The target is a PD(D/E)XK endonuclease domain-containing protein from Pseudomonadota.

Target sequence: MPVKNSCPKSQSLQHYKNISYETLAASWLLNDGWDVFMPMIDHGLKTDFVISDGDTFYRIQVKSILSEDENTVVENKWGNASIDYVIYFSRTGNWGYITPPFKQNKKRLNSTGHIRFHQHPKNFVKAFNLV

Starting minibinder sequence: SLFAHLHSEALYEDLLRVMQGLVNVEHEAKGGIYTLILIPREGMSDREFDEVEEEVYRIAERHLR

Backbone model:
């Protein structure tokens, strides 16, 4: 049996959750028929992975949030980077949002035009296909 | 490094052909998925590998319908 790694401290837990959700979203999209490109080092592009269906490319950033409220305000951390969509996973709920890379410094997560999904492969893929 | 998991055999073969001349490449075709792992050569800078990553996207863009 593998030796259990130390549990992350609470301050770093969000970093590890982001990596976990990034892999999850990419695998769900791969299984839906998207080609997936996963650069292992972000060199300032702010892109976690790239997908293509043979018609389009989307540059995707994935984030997790620790909030009980879907009204929570999220910050624009991508600036002028070429990002097509940001996918937010709730760490405490079973929901998430697919959002465009809004230009404002902050925006409510549940703003008009943001697509809500349930954290399950079929629900996520159905929601992503509405983008 | 860069991982690519592709449904398209044509894109996979094109990438494999071009990238083998640029970086170290691991590849596998299994279960209808074509996988490439692009690994910087010894001594390759981060900037040089960024250029390889951009070339990957340019090649893939040429395969768009």
């Amino acid at each position: 049996m593998p030796v259990k790694n130390s549990c992350p401290k609470s301050q770093s837990l969000q970093h590890y959750k982001n990596i976990s959700y990034e892999t999850l979203a990419a695998s769900w999209l791969l299984n839906d028929g998207w080609d997936v490109f996963m650069p292992m080092i972000d060199h300032g592009l702010k892109t976690d992975f790239v997908i293509s269906d043979g018609d389009t490319f989307y540059r995707i950033q994935v984030k997790s949030i620790l909030s009980e409220d879907e009204n929570t305000v999220v910050e624009n951390k991508w600036g002028n980077a070429s990002i097509d969509y940001v996918i937010y996973f709730s760490r405490t709920g079973n929901w998430g949002y697919i959002t465009p890379p809004f230009k404002q410094n902050k925006k409510r997560l549940n703003s008009t035009g943001h697509i809500r999904f349930h954290q399950h492969p079929k629900n996520f893929v159905k929601a992503f296909n509405l983008v | 490094s860069l991982f690519a998991h592709l449904h398209s055999e044509a894109l996979y073969e094109d990438l494999l052909r071009v990238m083998q001349g640029l970086v170290n490449v691991e590849h596998e075709a299994k279960g209808g998925i074509y996988t490439l792992i692009l690994i910087p050569r010894e001594g390759m800078s981060d900037r040089e590998f960024d250029e390889v990553e951009e070339e990957v996207y340019r090649i893939a863009e040429r395969h768009l319908r």

All structures and outcomes here are computed predictions, plausible but untested by experiment.

The first candidate carries D50M, in the binder's second helix, where the aspartate lies against target H43. Predicted affinity increases, and this candidate becomes the baseline. M50 also rests on H43, while binder E53 gains a hydrogen bond to that histidine and binder D46 loses contact with it. Methionine probably gives the ring a better nonpolar surface, and the new hydrogen bond may contribute.

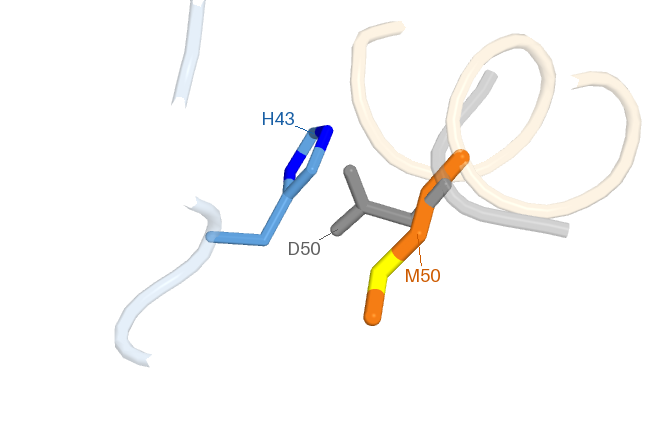
D50M beside target H43, with the old side chain in gray, the new one in orange and target residues in blue. Each close-up shows one of several predicted models, with close polar atoms joined by dashes; only those that persist from model to model count as bonds in the text.

L6F enlarges a leucine in the binder's first strand that touches target D35 and F37. The candidate ranks far worse. No reliable bound arrangement emerges, so the idea that the ring crowds a leucine-sized space is only an inference.

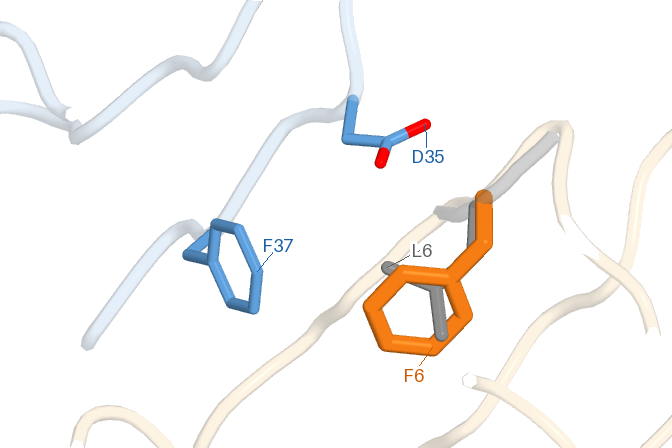
L6F with target D35 and F37.

Near the start of the same strand, L2Y replaces a leucine that sits against target P39. Predicted binding is reduced. The tyrosine reaches target F37 and M38 as well as P39, so lost contacts do not explain the result. Touching more of the target need not improve a design.

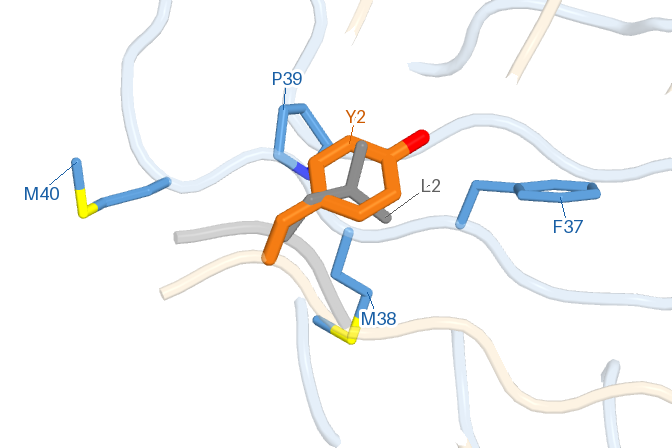
L2Y alongside target F37, M38, P39 and M40.

F3R/Y57H/R65S alters three parts of the binder. F3 lies on target M40 and forms a backbone hydrogen bond with M38. Y57 touches target F37 and V50, and R65 makes a salt bridge to target D55 and a backbone hydrogen bond to G54. The combined predicted effect is negative. Both backbone bonds survive, but these side chains lose M40, F37 and the salt bridge, and binder L2 and I33 come away from target P39 and L30, respectively. Any of these losses could matter.

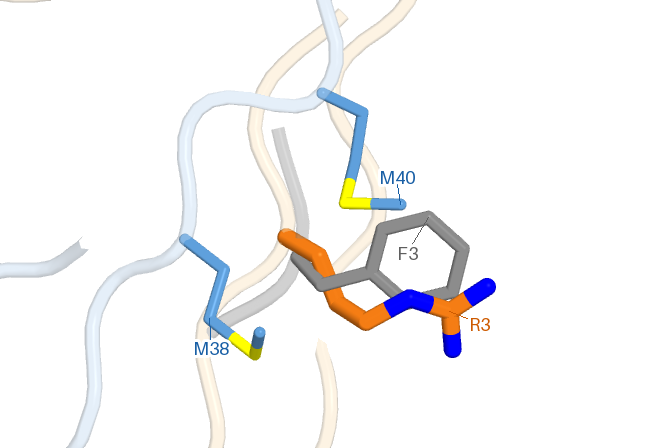
F3R with target M38 and M40.

A4W puts the largest side chain in place of a first-strand alanine that touches target F37. Predicted affinity decreases sharply. The binder cannot be placed with confidence, plausibly because an indole is too bulky to sit where the binder and target strands meet.

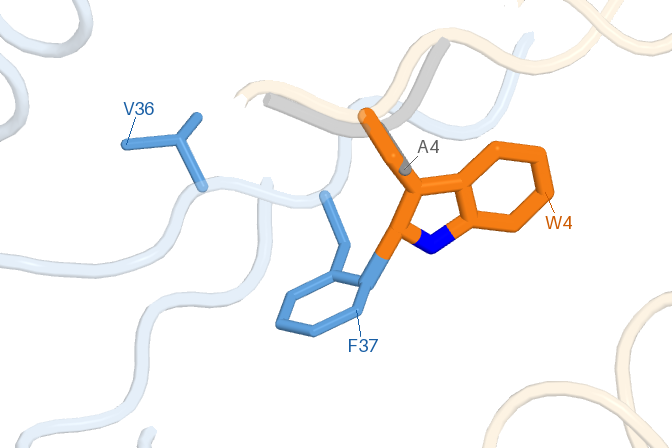
A4W next to target V36 and F37.

In the second helix, A60I changes an alanine that contacts two target rings, F37 and F57. This candidate ranks far below the baseline, and its position on the target is uncertain. Alanine probably lets the helix approach both rings more closely than a branched isoleucine can.

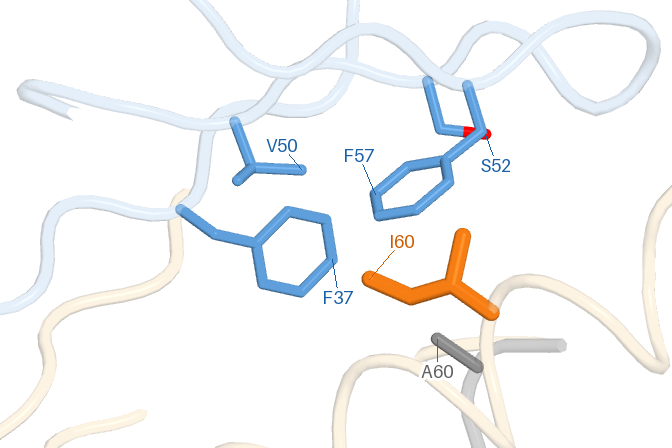
A60I among target F37, V50, S52 and F57.

A4L returns to the strand alanine beside target F37, this time with an aliphatic replacement. The candidate ranks worse. Leucine still touches F37, but the hydrogen bond from binder E53 to target H43 disappears. Accommodating its length may shift the binder enough to disturb another part of the interface.

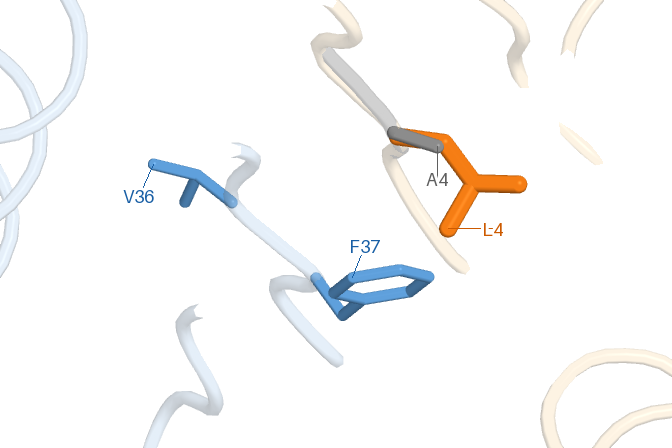
A4L next to target V36 and F37.

L64M falls at the end of the second helix, where leucine lies against the target's G54, D55 and T56 loop and the adjoining F57. Predicted binding is improved, and the baseline now carries D50M/L64M. Methionine keeps the same partners, and binder Y57 gains contact with target F57. A flexible, unbranched chain may follow the loop more easily and let the helix settle.

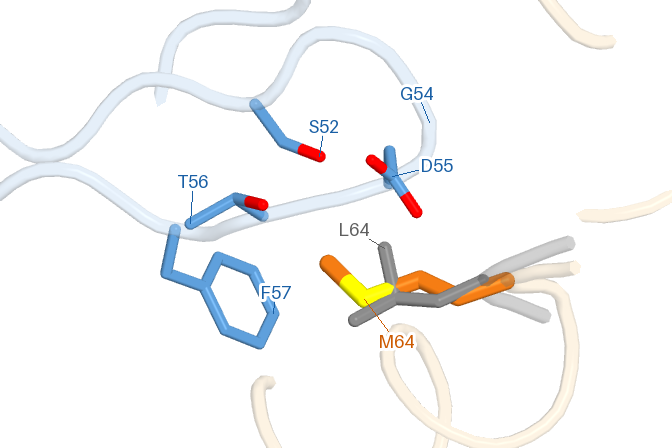
L64M with target S52, G54, D55, T56 and F57.

E61F exchanges a helix glutamate that touches target F57 for an aromatic residue. The predicted effect is negative. The new ring finds no lasting contact with the target, which suggests that it cannot lie where the more flexible glutamate does.

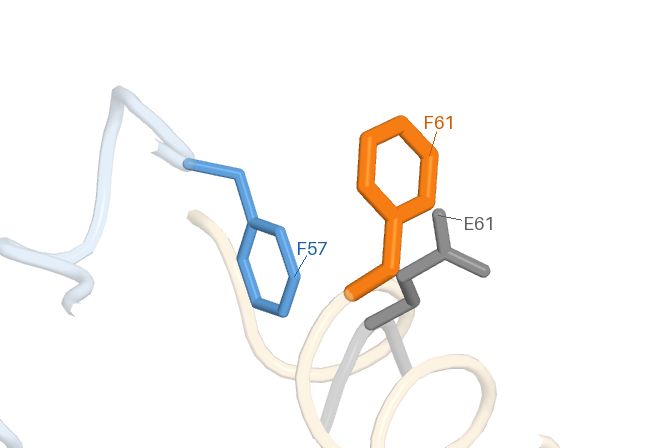
E61F near target F57.

M64S places a small polar residue where the binder's methionine covers target G54, D55, T56 and F57. Predicted binding is greatly reduced. Serine holds none of these contacts steadily. Elsewhere, binder L2 gains target F37 and M38, and binder E54 forms a salt bridge with target R59, but these apparently cannot replace the packing at the helix end.

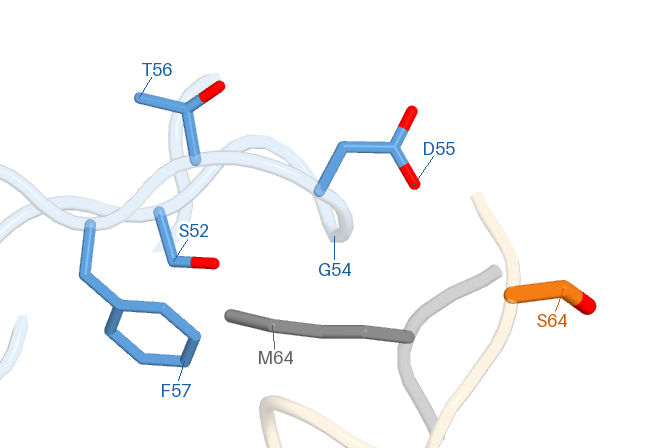
M64S with target S52, G54, D55, T56 and F57.

L2Y/E53D/E61D combines a strand mutation with the shortening of two helix glutamates. In the baseline, L2 touches target P39, E53 hydrogen-bonds to target H43, and E61 leans on target F57. The candidate ranks far worse. Y2 touches target F37 and P39, but D53 has no stable partner on the target and D61 only grazes F57. Aspartate keeps the charge while losing a methylene, so reach may be the problem. L2Y is unfavorable by itself, however, and the blame cannot be divided.

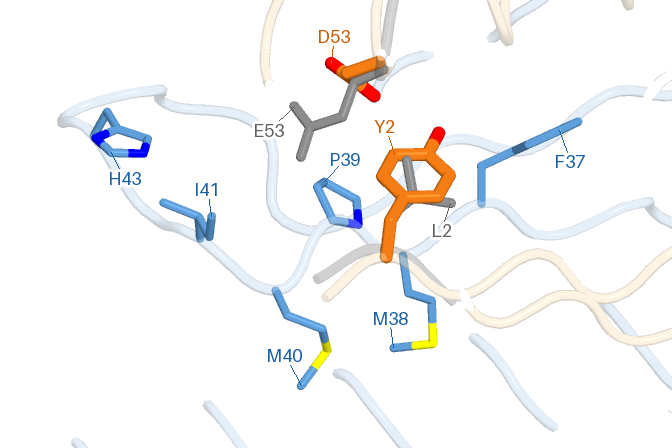
L2Y and E53D with target F37, M38, P39, M40, I41 and H43.

E61Y puts tyrosine in place of the binder glutamate next to target F57. Predicted affinity decreases. Unlike phenylalanine, tyrosine does maintain contact with F57, so the contacts alone offer no explanation. Perhaps this position suits a flexible, charged side chain better than either ring.

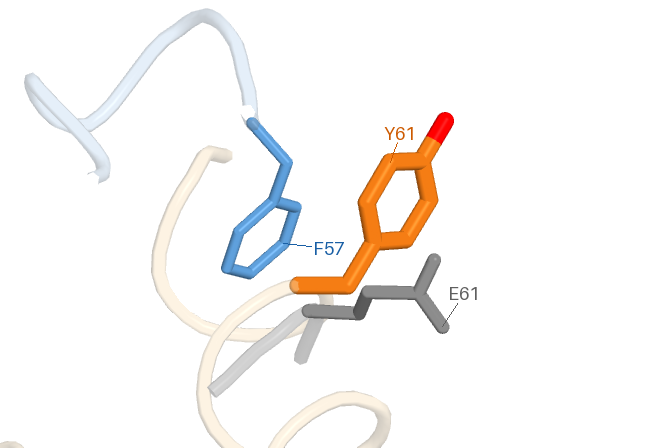
E61Y near target F57.

On the binder's third strand, I33W replaces an isoleucine that meets L30 in a target helix. The predicted effect is strongly negative. The model yields no trustworthy complex, possibly because the broad indole cannot fit where two compact aliphatic side chains meet.

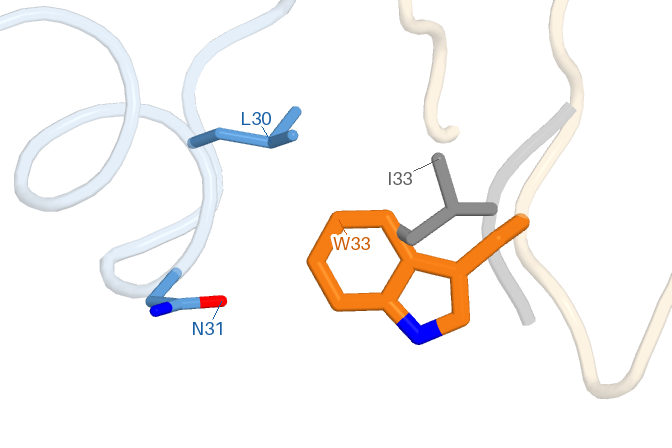
I33W with target L30 and N31.

E53F substitutes a nonpolar ring for the helix glutamate that hydrogen-bonds to target H43. Predicted affinity falls steeply. F53 lies on target P39 instead, binder L2 gains target F37 and M38, and binder F49 reaches target I41. The added nonpolar contact seems a poor exchange for the hydrogen bond.

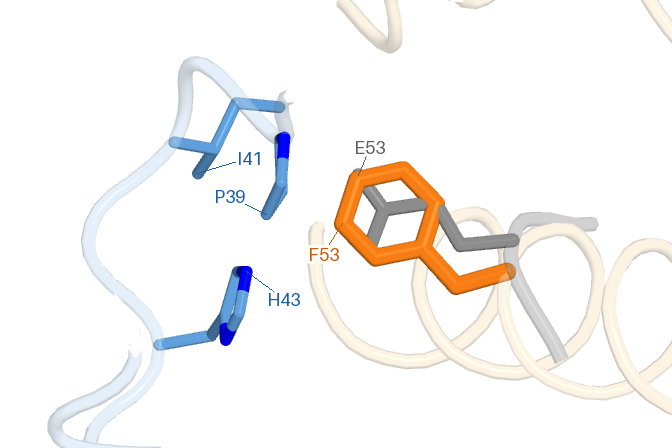
E53F among target P39, I41 and H43.

F3I/H7I/M50H changes the binder phenylalanine on target M40, the methionine on target H43, and a loop histidine just after the first strand. That histidine, H7, nestles against target L30, G33 and W34 and hydrogen-bonds to the target backbone there. The candidate ranks far worse, with no dependable structure for the complex. An isoleucine side chain cannot form hydrogen bonds, which is one possible cause, but none of the three mutations is tested alone.

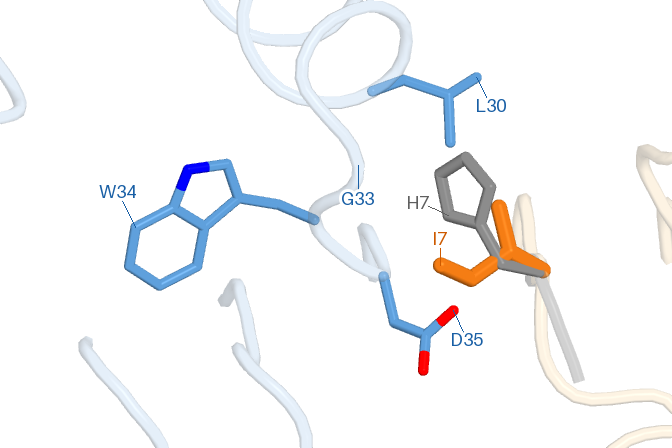
H7I with target L30, G33, W34 and D35.

E53A trims the binder's hydrogen-bond partner for target H43 to a methyl group. Predicted binding is much reduced. Alanine makes no persistent target contact, although binder F49 again meets target I41. Since a small and a large nonpolar residue both fare badly, the likely requirement is a polar group that reaches H43.

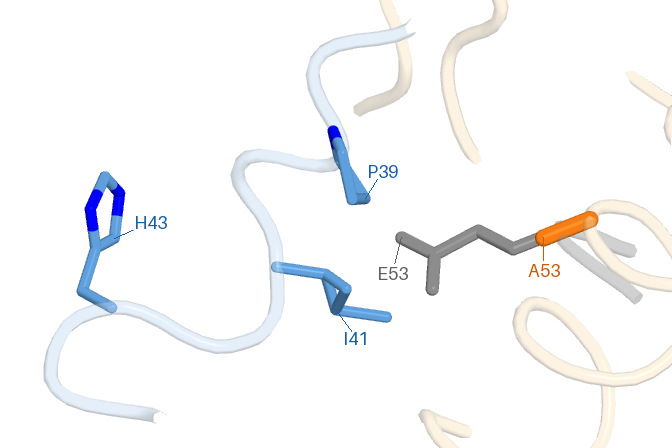
E53A among target P39, I41 and H43.

M50Y introduces a ring where the binder's methionine rests on target H43. It ranks worse than the baseline. Tyrosine keeps H43 and adds target L45, so the cause is not evident from the contacts. Methionine may simply adapt to the histidine better than a rigid ring does.

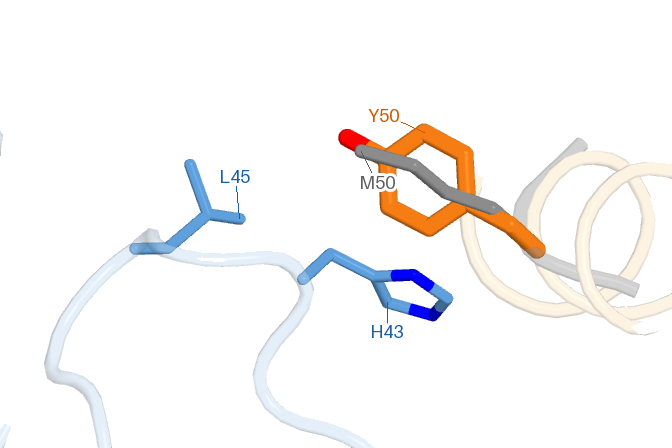
M50Y beside target H43 and L45.

L2M/A4V/H5F changes three residues in the first strand. L2 touches target P39, A4 touches target F37, and H5 lies against target L30 while its backbone hydrogen-bonds to V36. Predicted affinity increases greatly, and all three mutations join the baseline. M2 spans target F37 and P39, V4 stays on F37, and F5 adds packing against V36 while keeping L30 and the backbone bond. Valine favors strands and is shorter than leucine or tryptophan, and phenylalanine plausibly suits the nonpolar L30 and V36 better than histidine. The gain belongs to the set, since no candidate isolates one member.

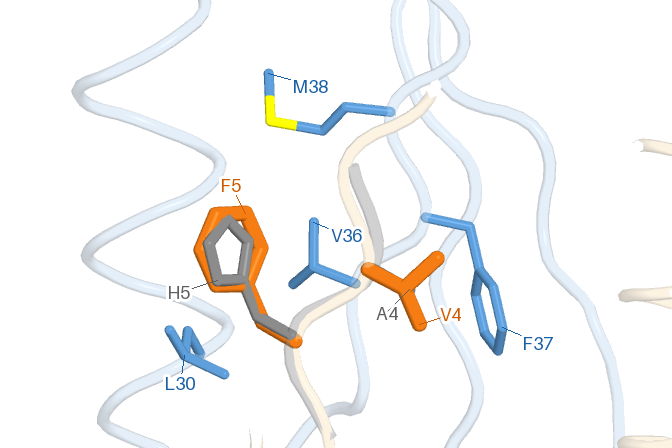
H5F and A4V with target L30, V36, F37 and M38.

I33Y swaps the third-strand isoleucine on target L30 for tyrosine. Against the new baseline, the candidate ranks far worse. Tyrosine keeps no steady hold on the target. Together with I33W, this suggests that large aromatic residues fit this position poorly.

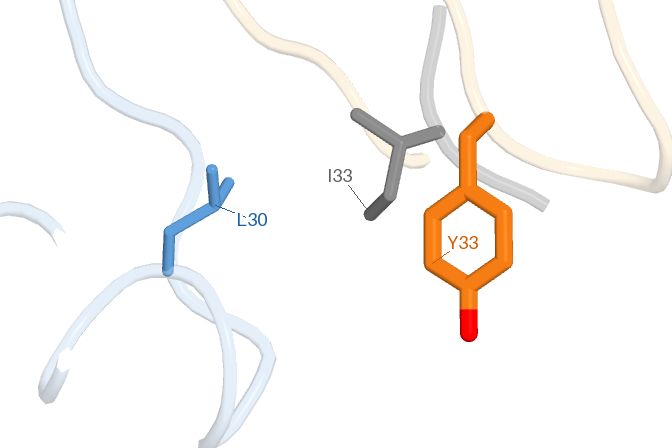
I33Y near target L30.

The best design overall carries L2M/A4V/H5F/D50M/L64M. It ranks far better than the start, and its interface is predicted with confidence.

Final sequence: SMFVFLHSEALYEDLLRVMQGLVNVEHEAKGGIYTLILIPREGMSDREFMEVEEEVYRIAERHMR

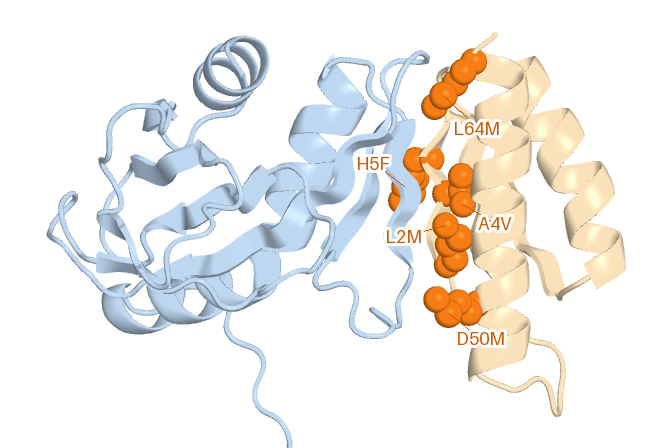
The final complex, with the target in pale blue, the binder in pale orange and the side chains that differ from the start as orange spheres.

For this target, the predictions favor a binder that pairs a strand with the target's own strand and lays a helix beside it. Binder residues 1, 3 and 5 form backbone hydrogen bonds with target M40, M38 and V36. Along this stretch the preferred side chains are nonpolar and closely sized: M2, V4 and L6 around target F37, F3 on target M40, and F5 on target L30 and V36. Binder H7 adds a hydrogen bond to the backbone of target L30, and a compact aliphatic I33 meets the same residue.

On the helix, the predictions favor a flexible, nonpolar M50 and a full-length glutamate at 53, both against target H43. Binder V56, Y57 and a small A60 cover the hydrophobic patch formed by target F37, V50 and F57. Position 64 does best with a long nonpolar chain, methionine, against target G54 through F57.

The changes to avoid are large aromatic residues at binder positions 2, 4, 6, 33, 50 and 61, leucine at 4, added bulk at 60, a small polar residue at 64, and replacements at 53 that lose the bond to target H43. Several candidates gain contacts and still rank worse, so predicted binding appears to depend more on how well each side chain fits than on how much it touches.